The target is the Hypervirulence associated protein TUDOR domain-containing protein from Bdellovibrionales.

Target sequence: MKPFKVHDKVQWQWLGRAIVGTVEEVYLESVTRIIKGKSITRHGSPEKPAYLVKSEAGNEALKLHTELQPHKKSKSPFKIFSDE

Starting antibody Fv, numbered sequentially along each chain: VH: QVQLVQSGAEVKKPGSSVKVSCKASGYRVTRYQLHWVRQAPGQGLEWMGWILMYLDQPQYNEKFKGRVTITADKSTSTAYMELSSLRSEDTAVYYCARKHNIFDYWGQGTTVTVSS VL: DIQMTQSPSSLSASVGDRVTITCKASQNIYLQLAWYQQKPGKAPKSLISSASTLQSGVPSRFSGSGSGTDFTLTISSLQPEDFATYFCQQYYSTSLTFGQGTKVEIK

Predicted complex (target, then binder):
């Protein structure tokens, strides 16, 4: 399974809900981040990376690769005209 | 033993480019972010961007996006930072640093002097 | 970007003095703050991660405290080798920023 890259659109489950977001950082070793005042550790590796993800609402989470799925973007007909 | 060894000092003219190298050893090099941080004379530290060699995907401080290019050669465990359209304000010591939560190992620094 | 503001910009102290340096973030960074020491002509050296966790090999006279926006580095009994410039750095945002530095000089 190929690692996600920074800016990839992903989704994950939280309390039975599908949350959509974007990969902000990729970790191929253990990482500890403070998320909403809690210390969260994930043991990333090249085979099972850890990710900092940000939801569309701006909330951060630290997830392992097995907790994420790709999220397909809807194609926009206007993307052809402007790409900044 | 973790080592980050940078290329030597450079003197450049305004409008030119500089490419600084950072050879990393003593750890699983491709698995850690390698960052570039600069320090102008008498000034603080300024983060420029990073690369994760395993993915060959750089990330940039927006201030430098468009002028900085960060690349790597996994076969030599070497990262590169190229800064284009140099100005006198780009005179600084340029460091590479390994990030594991924080910057726990630093290169020796590369002095870049931009003068007319 | 999250602005990091250190106080003071410089201070003079004698060996044995207790030294306190503060760092203020422009927004909540929780505990995601590091402290670095830099001697002239040398690269920075990490001292503290997560606001208060000493890095390996760092003497116990160094301590860090704080959370949210207000942080402190303390040297309990200043030694000759501690005369240096100290920087705080936030790593809460993916856009990393440093304080402007605090120079600790011999009195």
């Amino acid at each position: 399974m190929k690692p996600f890259k920074v800016h990839d659109k992903v989704q994950w489950q939280w309390l039975g809900r599908a949350i959509v977001g974007t990969v902000e950082e990729v970790y191929l070793e253990s990482v500890t981040r403070i998320i909403k005042g809690k210390s969260i550790t994930r043991h990333g590796s090249p085979e099972k990376p850890a990710y900092l993800v940000k939801s569309e609402a701006g909330n951060e989470a630290l997830k392992l690769h097995t907790e994420l799925q790709p999220h397909k973007k809807s194609k926009s007909p206007f993307k052809i005209f402007s790409d900044e | 033993q973790v080592q980050l060894v940078q290329s030597g000092a450079e003197v450049k003219k305004p409008g030119s480019s500089v490419k600084v190298s950072c050879k990393a050893s003593g750890y699983r090099v491709t698995r850690y972010q390698l960052h570039w941080v600069r320090q102008a004379p008498g000034q603080g530290l300024e983060w420029m961007g990073w690369i994760l060699m395993y993915l060959d995907q750089p990330q940039y401080n927006e201030k430098f996006k468009g002028r900085v290019t960060i690349t790597a050669d996994k076969s030599t465990s070497t990262a590169y930072m190229e800064l284009s359209s140099l100005r006198s304000e780009d005179t600084a010591v340029y460091y590479c640093a390994r990030k594991h939560n924080i910057f726990d190992y630093w290169g020796q620094g590369t002095t870049v002097t931009v003068s007319s | 970007d999250i602005q990091m503001t250190q106080s003071p910009s410089s201070l003079s102290a004698s060996v044995g003095d207790r030294v306190t340096i503060t760092c203020k973030a422009s927004q909540n960074i929780y505990l995601q703050l590091a402290w670095y020491q830099q001697k002239p002509g040398k690269a920075p050296k990490s001292l503290i991660s997560s606001a208060s966790t000493l890095q390996s090999g760092v003497p116990s006279r160094f301590s860090g405290s704080g959370s949210g926006t207000d942080f402190t580095l303390t040297i309990s009994s200043l030694q000759p080798e501690d005369f240096a410039t100290y920087f705080c750095q936030q790593y809460y945002s993916t856009s990393l920023t440093f304080g402007q530095g605090t120079k600790v000089e011999i009195k």

All structures and binding effects here are computed, and none has been tested experimentally.

## Mutant 1: heavy R28Y, heavy L55A, light Y92F

The starting design is the first baseline. Heavy R28 forms a salt bridge with target E29, heavy L55 rests against target P3 and V26, and the light Y92 backbone hydrogen-bonds to target R33. The prediction for these substitutions is strongly unfavorable.

Light F92 keeps the backbone bond, but heavy Y28 makes no lasting contact and heavy A55 only grazes target P3. Heavy R31 also loses its salt bridge to target E29. Lost charge pairing and hydrophobic packing probably both contribute.

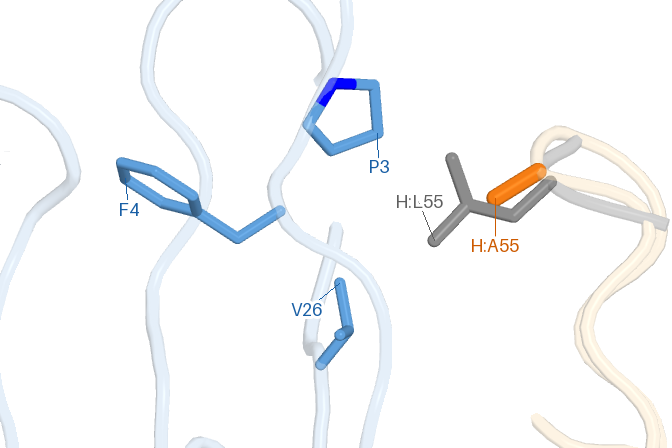
Heavy L55A beside target P3, F4 and V26, with the old side chain gray, the new one orange and target residues blue. In every panel, a dashed line is a polar contact in that particular model; the text follows the consensus of the predictions, so the two can differ.

## Mutant 2: heavy T30N

Heavy T30 only brushes target L28. With asparagine here, the antibody is predicted to bind less strongly.

The local contact stays marginal, but heavy R31 lets go of target E29, and heavy Y54 of target P46. The cost may therefore come indirectly, through loop positioning.

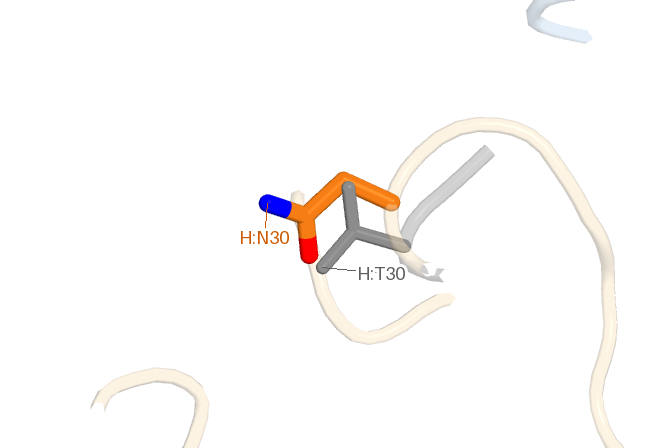
The heavy T30N substitution.

## Mutant 3: heavy Y32K, Y54L, Q59H

Heavy Y32 lies against target E29, heavy Y54 against target L28 and P46, and heavy Q59 against target V6. The modeled interface comes out worse than the baseline's.

All three replacements keep those contacts, and heavy K32 adds a salt bridge to target E29. However, heavy R31 loses its own bridge, and heavy Q57 loses a hydrogen bond to the target V6 backbone. The lysine may simply compete for an acid that already has partners.

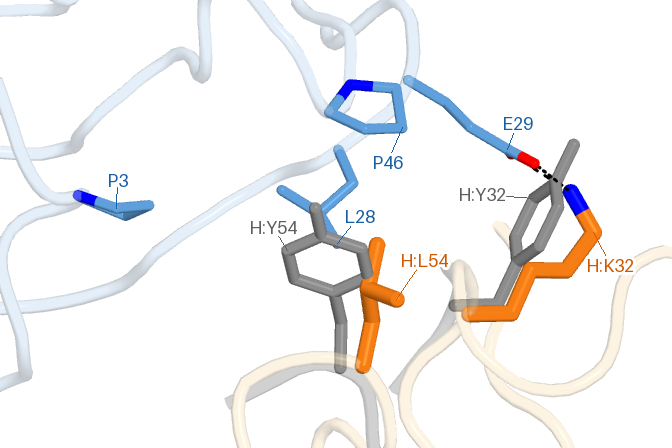
Heavy Y54L and Y32K with target P3, L28, E29 and P46.

## Mutant 4: light Y30N

Light Y30, in CDR-L1, covers target I34, K36 and G37. The mutant is expected to hold the target better than the baseline does, and it becomes the new baseline.

Light N30 hydrogen-bonds to target E60. In CDR-H3, heavy H100 gains packing against target V31, and heavy N101 gains hydrogen bonds to target Y27 and R33. Trading the ring for a small amide seems to let the whole antibody settle differently.

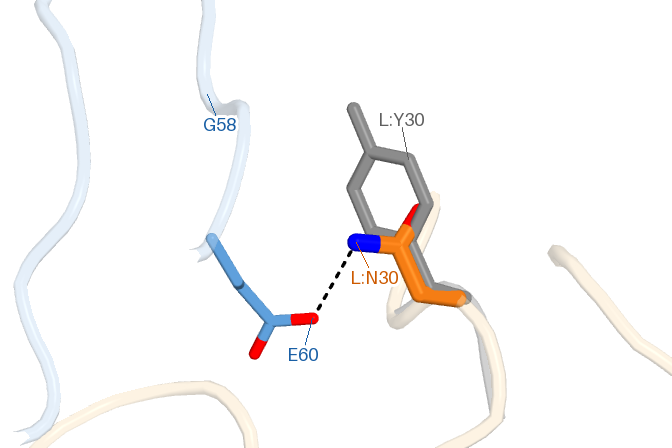
Light Y30N with target G58 and E60, the old binder superimposed on the new pose.

## Mutant 5: heavy R31Y

Heavy R31 runs along target L28, E29 and P46, pairing its charge with the glutamate. Tyrosine here is computed to be unfavorable.

The ring still meets target L28 and P46, but target E29 loses its bridges to both heavy R31 and heavy R28. Light N30 and Q32 also lose hydrogen bonds to target E60. Packing alone apparently cannot replace the charge.

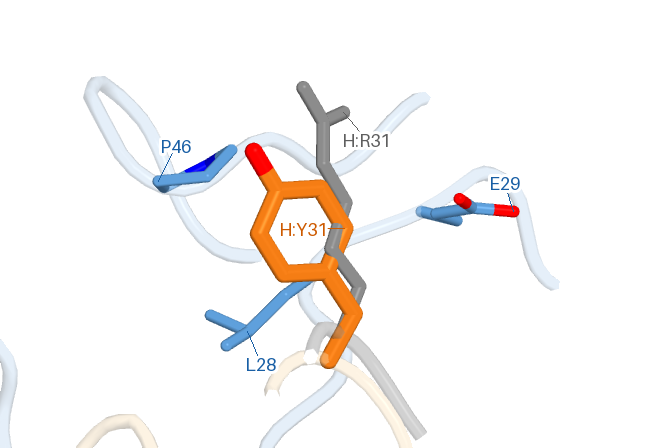
Heavy R31Y with target L28, E29 and P46.

## Mutant 6: heavy Q33W

Heavy Q33, in CDR-H1, makes only glancing contact with target E25 and V26. With tryptophan, predicted binding is far weaker.

The mutant has no reliable modeled pose, so its contacts are unknown. There may be too little room for an indole.

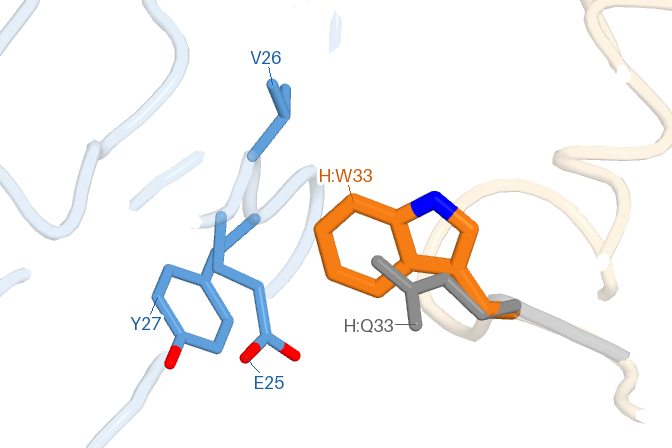
Heavy Q33W placed on the earlier design's pose, with target E25, V26 and Y27.

## Mutant 7: light Y92F

In the current baseline, light Y92 sits against target K54 and E60, and its backbone hydrogen-bonds to that lysine. The modeled interface is about equal to the baseline's, and the substitution is not kept.

Phenylalanine makes the same contacts, suggesting that the hydroxyl adds little here.

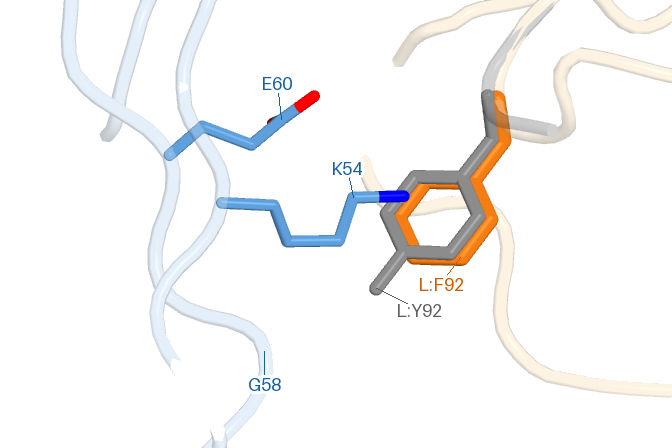
Light Y92F with target K54, G58 and E60.

## Mutant 8: light Y91L

Light Y91, in CDR-L3, leans on target R33. The leucine mutant is predicted to stick far worse than the baseline.

Leucine hardly reaches the arginine. Heavy H100 also loses target V31, and heavy N101 loses its hydrogen bonds to target Y27 and R33. An aromatic face suits arginine's flat guanidinium group, and this one may hold it in place for CDR-H3.

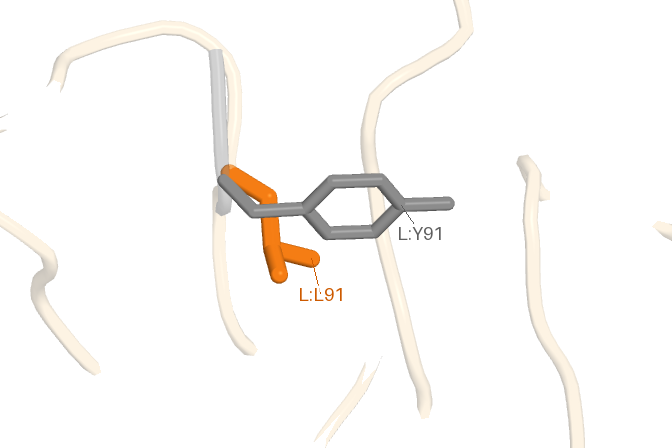
Light Y91L, with the old binder superimposed on the new pose.

## Mutant 9: heavy T30L, R31Y, Y54H

Heavy T30 grazes target L28, while heavy R31 and Y54 both contact target L28 and P46. The arginine also pairs with target E29. The combination is predicted to be unfavorable.

Packing survives, but heavy Y31 cannot form a salt bridge. That fits mutant 5, although the other two substitutions may contribute.

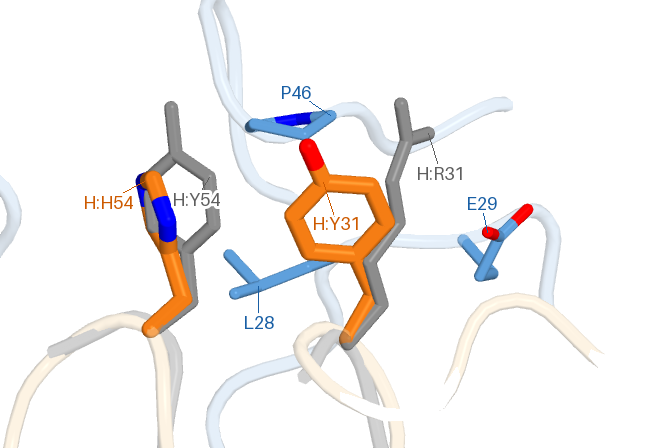
Heavy R31Y and Y54H with target L28, E29 and P46.

## Mutant 10: heavy L34M, K99R, N101P

Heavy L34 has no stable target contact, and heavy K99 pairs with target E25. Heavy N101 hydrogen-bonds to target Y27, R33 and the T32 backbone. With these substitutions the antibody is expected to bind more strongly, so all three join the baseline.

Heavy M34 still makes no stable contact. Heavy R99 keeps the salt bridge, despite lying near the like-charged target R33. Heavy P101 gives up the hydrogen bonds and nestles against target Y27 and R33, while heavy H100 gains contact with target E29. Proline may stiffen CDR-H3 in a useful shape, but no single substitution can take the credit.

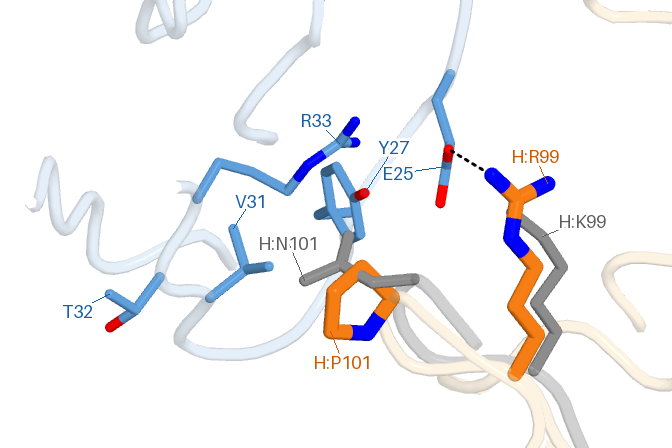
Heavy N101P and K99R with target E25, Y27, V31, T32 and R33.

## Mutant 11: heavy T30S, heavy Y54P, light S50Y

Heavy T30 skims target L28, heavy Y54 covers target L28 and P46, and light S50 touches target I34. The predicted interface is far worse than the baseline's.

No trustworthy pose emerges to explain this. Proline could distort CDR-H2, or tyrosine could crowd the serine's site.

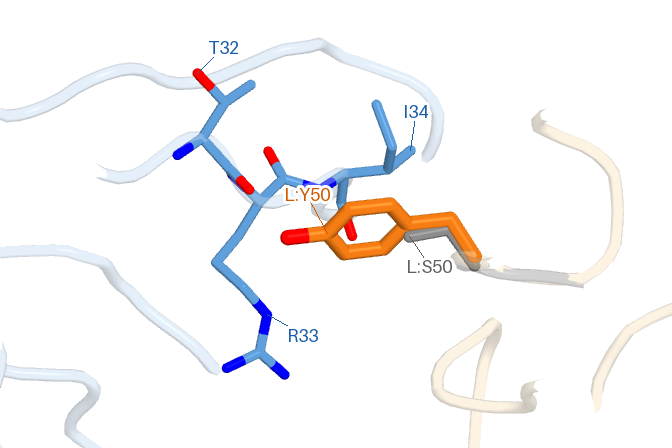
Light S50Y placed on the earlier design's pose, with target T32, R33 and I34.

## Mutant 12: heavy Q57T, heavy P101Y, light Y91A

Heavy Q57 contacts target K5. Heavy P101 and light Y91 both meet target R33, and the proline also meets target Y27. This mutant is modeled to hold on less well than the baseline.

Heavy T57 keeps its contact, but heavy Y101 retains only target R33, which light A91 scarcely reaches. Thinner packing around target Y27 and R33 is a plausible cause, consistent with mutant 8.

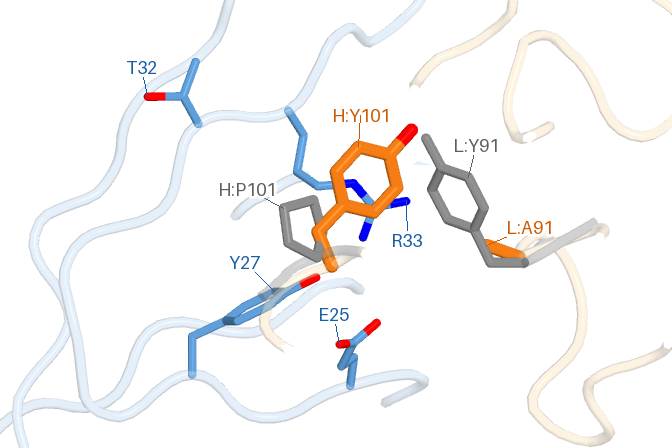
Heavy P101Y and light Y91A with target E25, Y27, T32 and R33.

## Mutant 13: heavy P58T

Heavy P58, in CDR-H2, has no persistent contact with the target. The prediction for threonine is favorable, and it is carried into the baseline.

Heavy T58 has no persistent contact either. However, heavy L55 regains target V26, and heavy Q57 now lies against target V6 and hydrogen-bonds to its backbone, while heavy Q59 releases that valine. Removing proline's constraint probably lets these neighbors seat better.

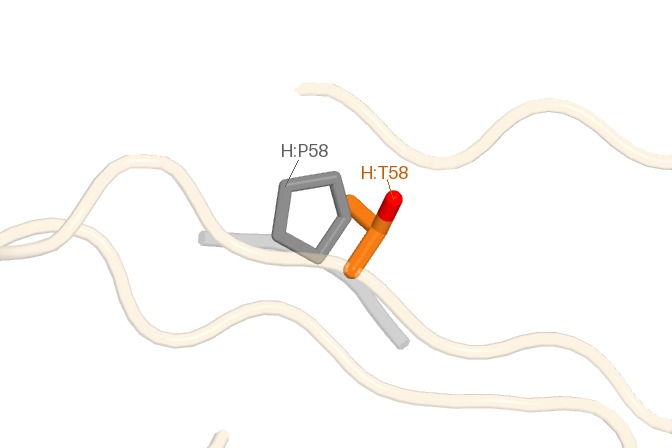
The heavy P58T substitution.

## Mutant 14: heavy Y54L

Heavy Y54 rests on target L28 and P46. With leucine, the antibody is predicted to bind about as strongly, and the baseline stays unchanged.

Leucine covers the same pair, while heavy L55 and Q57 shift to nearby partners. This patch seems to need hydrophobic contact more than an aromatic ring.

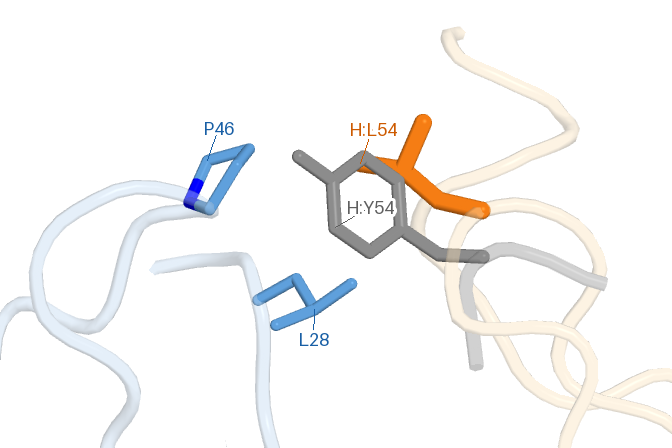
Heavy Y54L with target L28 and P46.

## Mutant 15: light S93W

Light S93, in CDR-L3, just reaches target K54. The computed interface roughly matches the baseline's, so serine stays.

Tryptophan makes the same slight contact, suggesting that its extra bulk lies outside the interface.

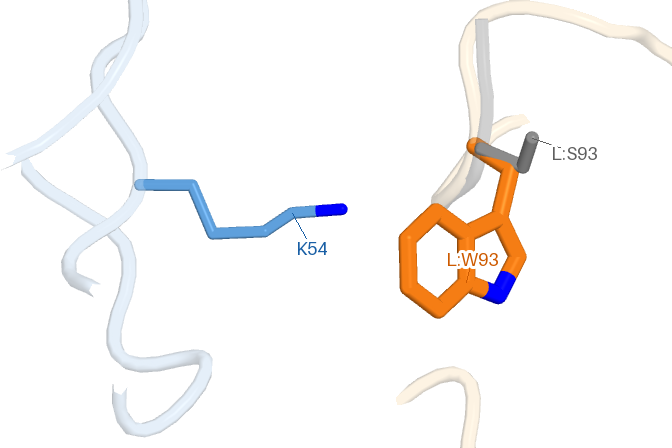
Light S93W with target K54.

## Mutant 16: light S50W

Light S50, in CDR-L2, sits against target I34. The tryptophan mutant is expected to stick far worse than the baseline.

The indole contacts target R33 and I34, but heavy P101 loses target Y27 and R33, and light N30 loses a hydrogen bond to the target G58 backbone. A large ring here probably wedges the partners apart, which may also explain mutant 11.

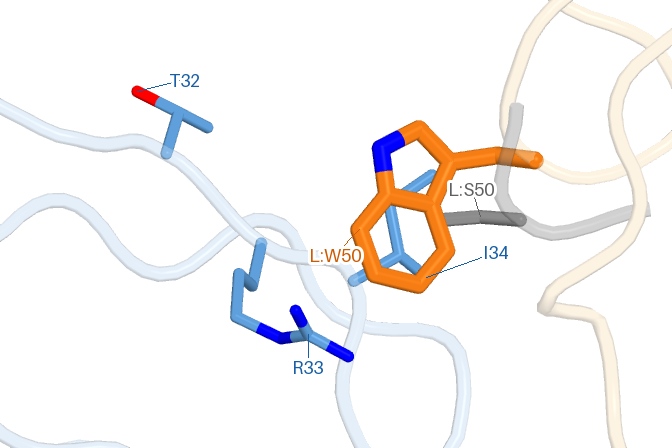
Light S50W with target T32, R33 and I34.

## The final design and what the target wants

The best design carries light Y30N and heavy L34M, K99R, N101P and P58T. It has a confidently modeled interface and is predicted to bind far better than the starting antibody.

Final sequence: VH: QVQLVQSGAEVKKPGSSVKVSCKASGYRVTRYQMHWVRQAPGQGLEWMGWILMYLDQTQYNEKFKGRVTITADKSTSTAYMELSSLRSEDTAVYYCARRHPIFDYWGQGTTVTVSS VL: DIQMTQSPSSLSASVGDRVTITCKASQNINLQLAWYQQKPGKAPKSLISSASTLQSGVPSRFSGSGSGTDFTLTISSLQPEDFATYFCQQYYSTSLTFGQGTKVEIK

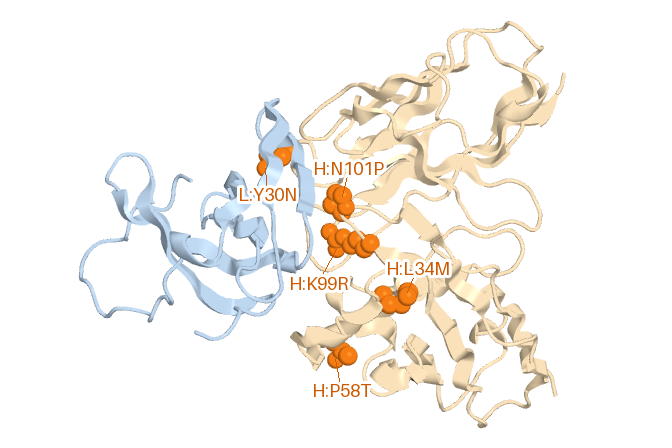
The final complex, with the target pale blue, the binder pale orange and side chains that differ from the start as orange spheres.

On the heavy chain, the predictions favor arginines at 28 and 31 for target E29, and a positive charge at 99 for target E25. Hydrophobic side chains at heavy 52, 54 and 55 cover target P3, V26, L28 and P46. Threonine is preferred to proline at heavy 58, apparently for its effect on neighbors.

Around target Y27 and R33, they favor an aromatic ring at light 91 and proline at heavy 101, though that proline was only introduced alongside heavy M34 and R99. Near target E60, they favor a small polar residue at light 30 and accept tyrosine or phenylalanine at light 92.

They argue against bulky rings at heavy 33 or light 50, asparagine at heavy 30, a smaller side chain at light 91, and giving up the arginine salt bridges to target E29.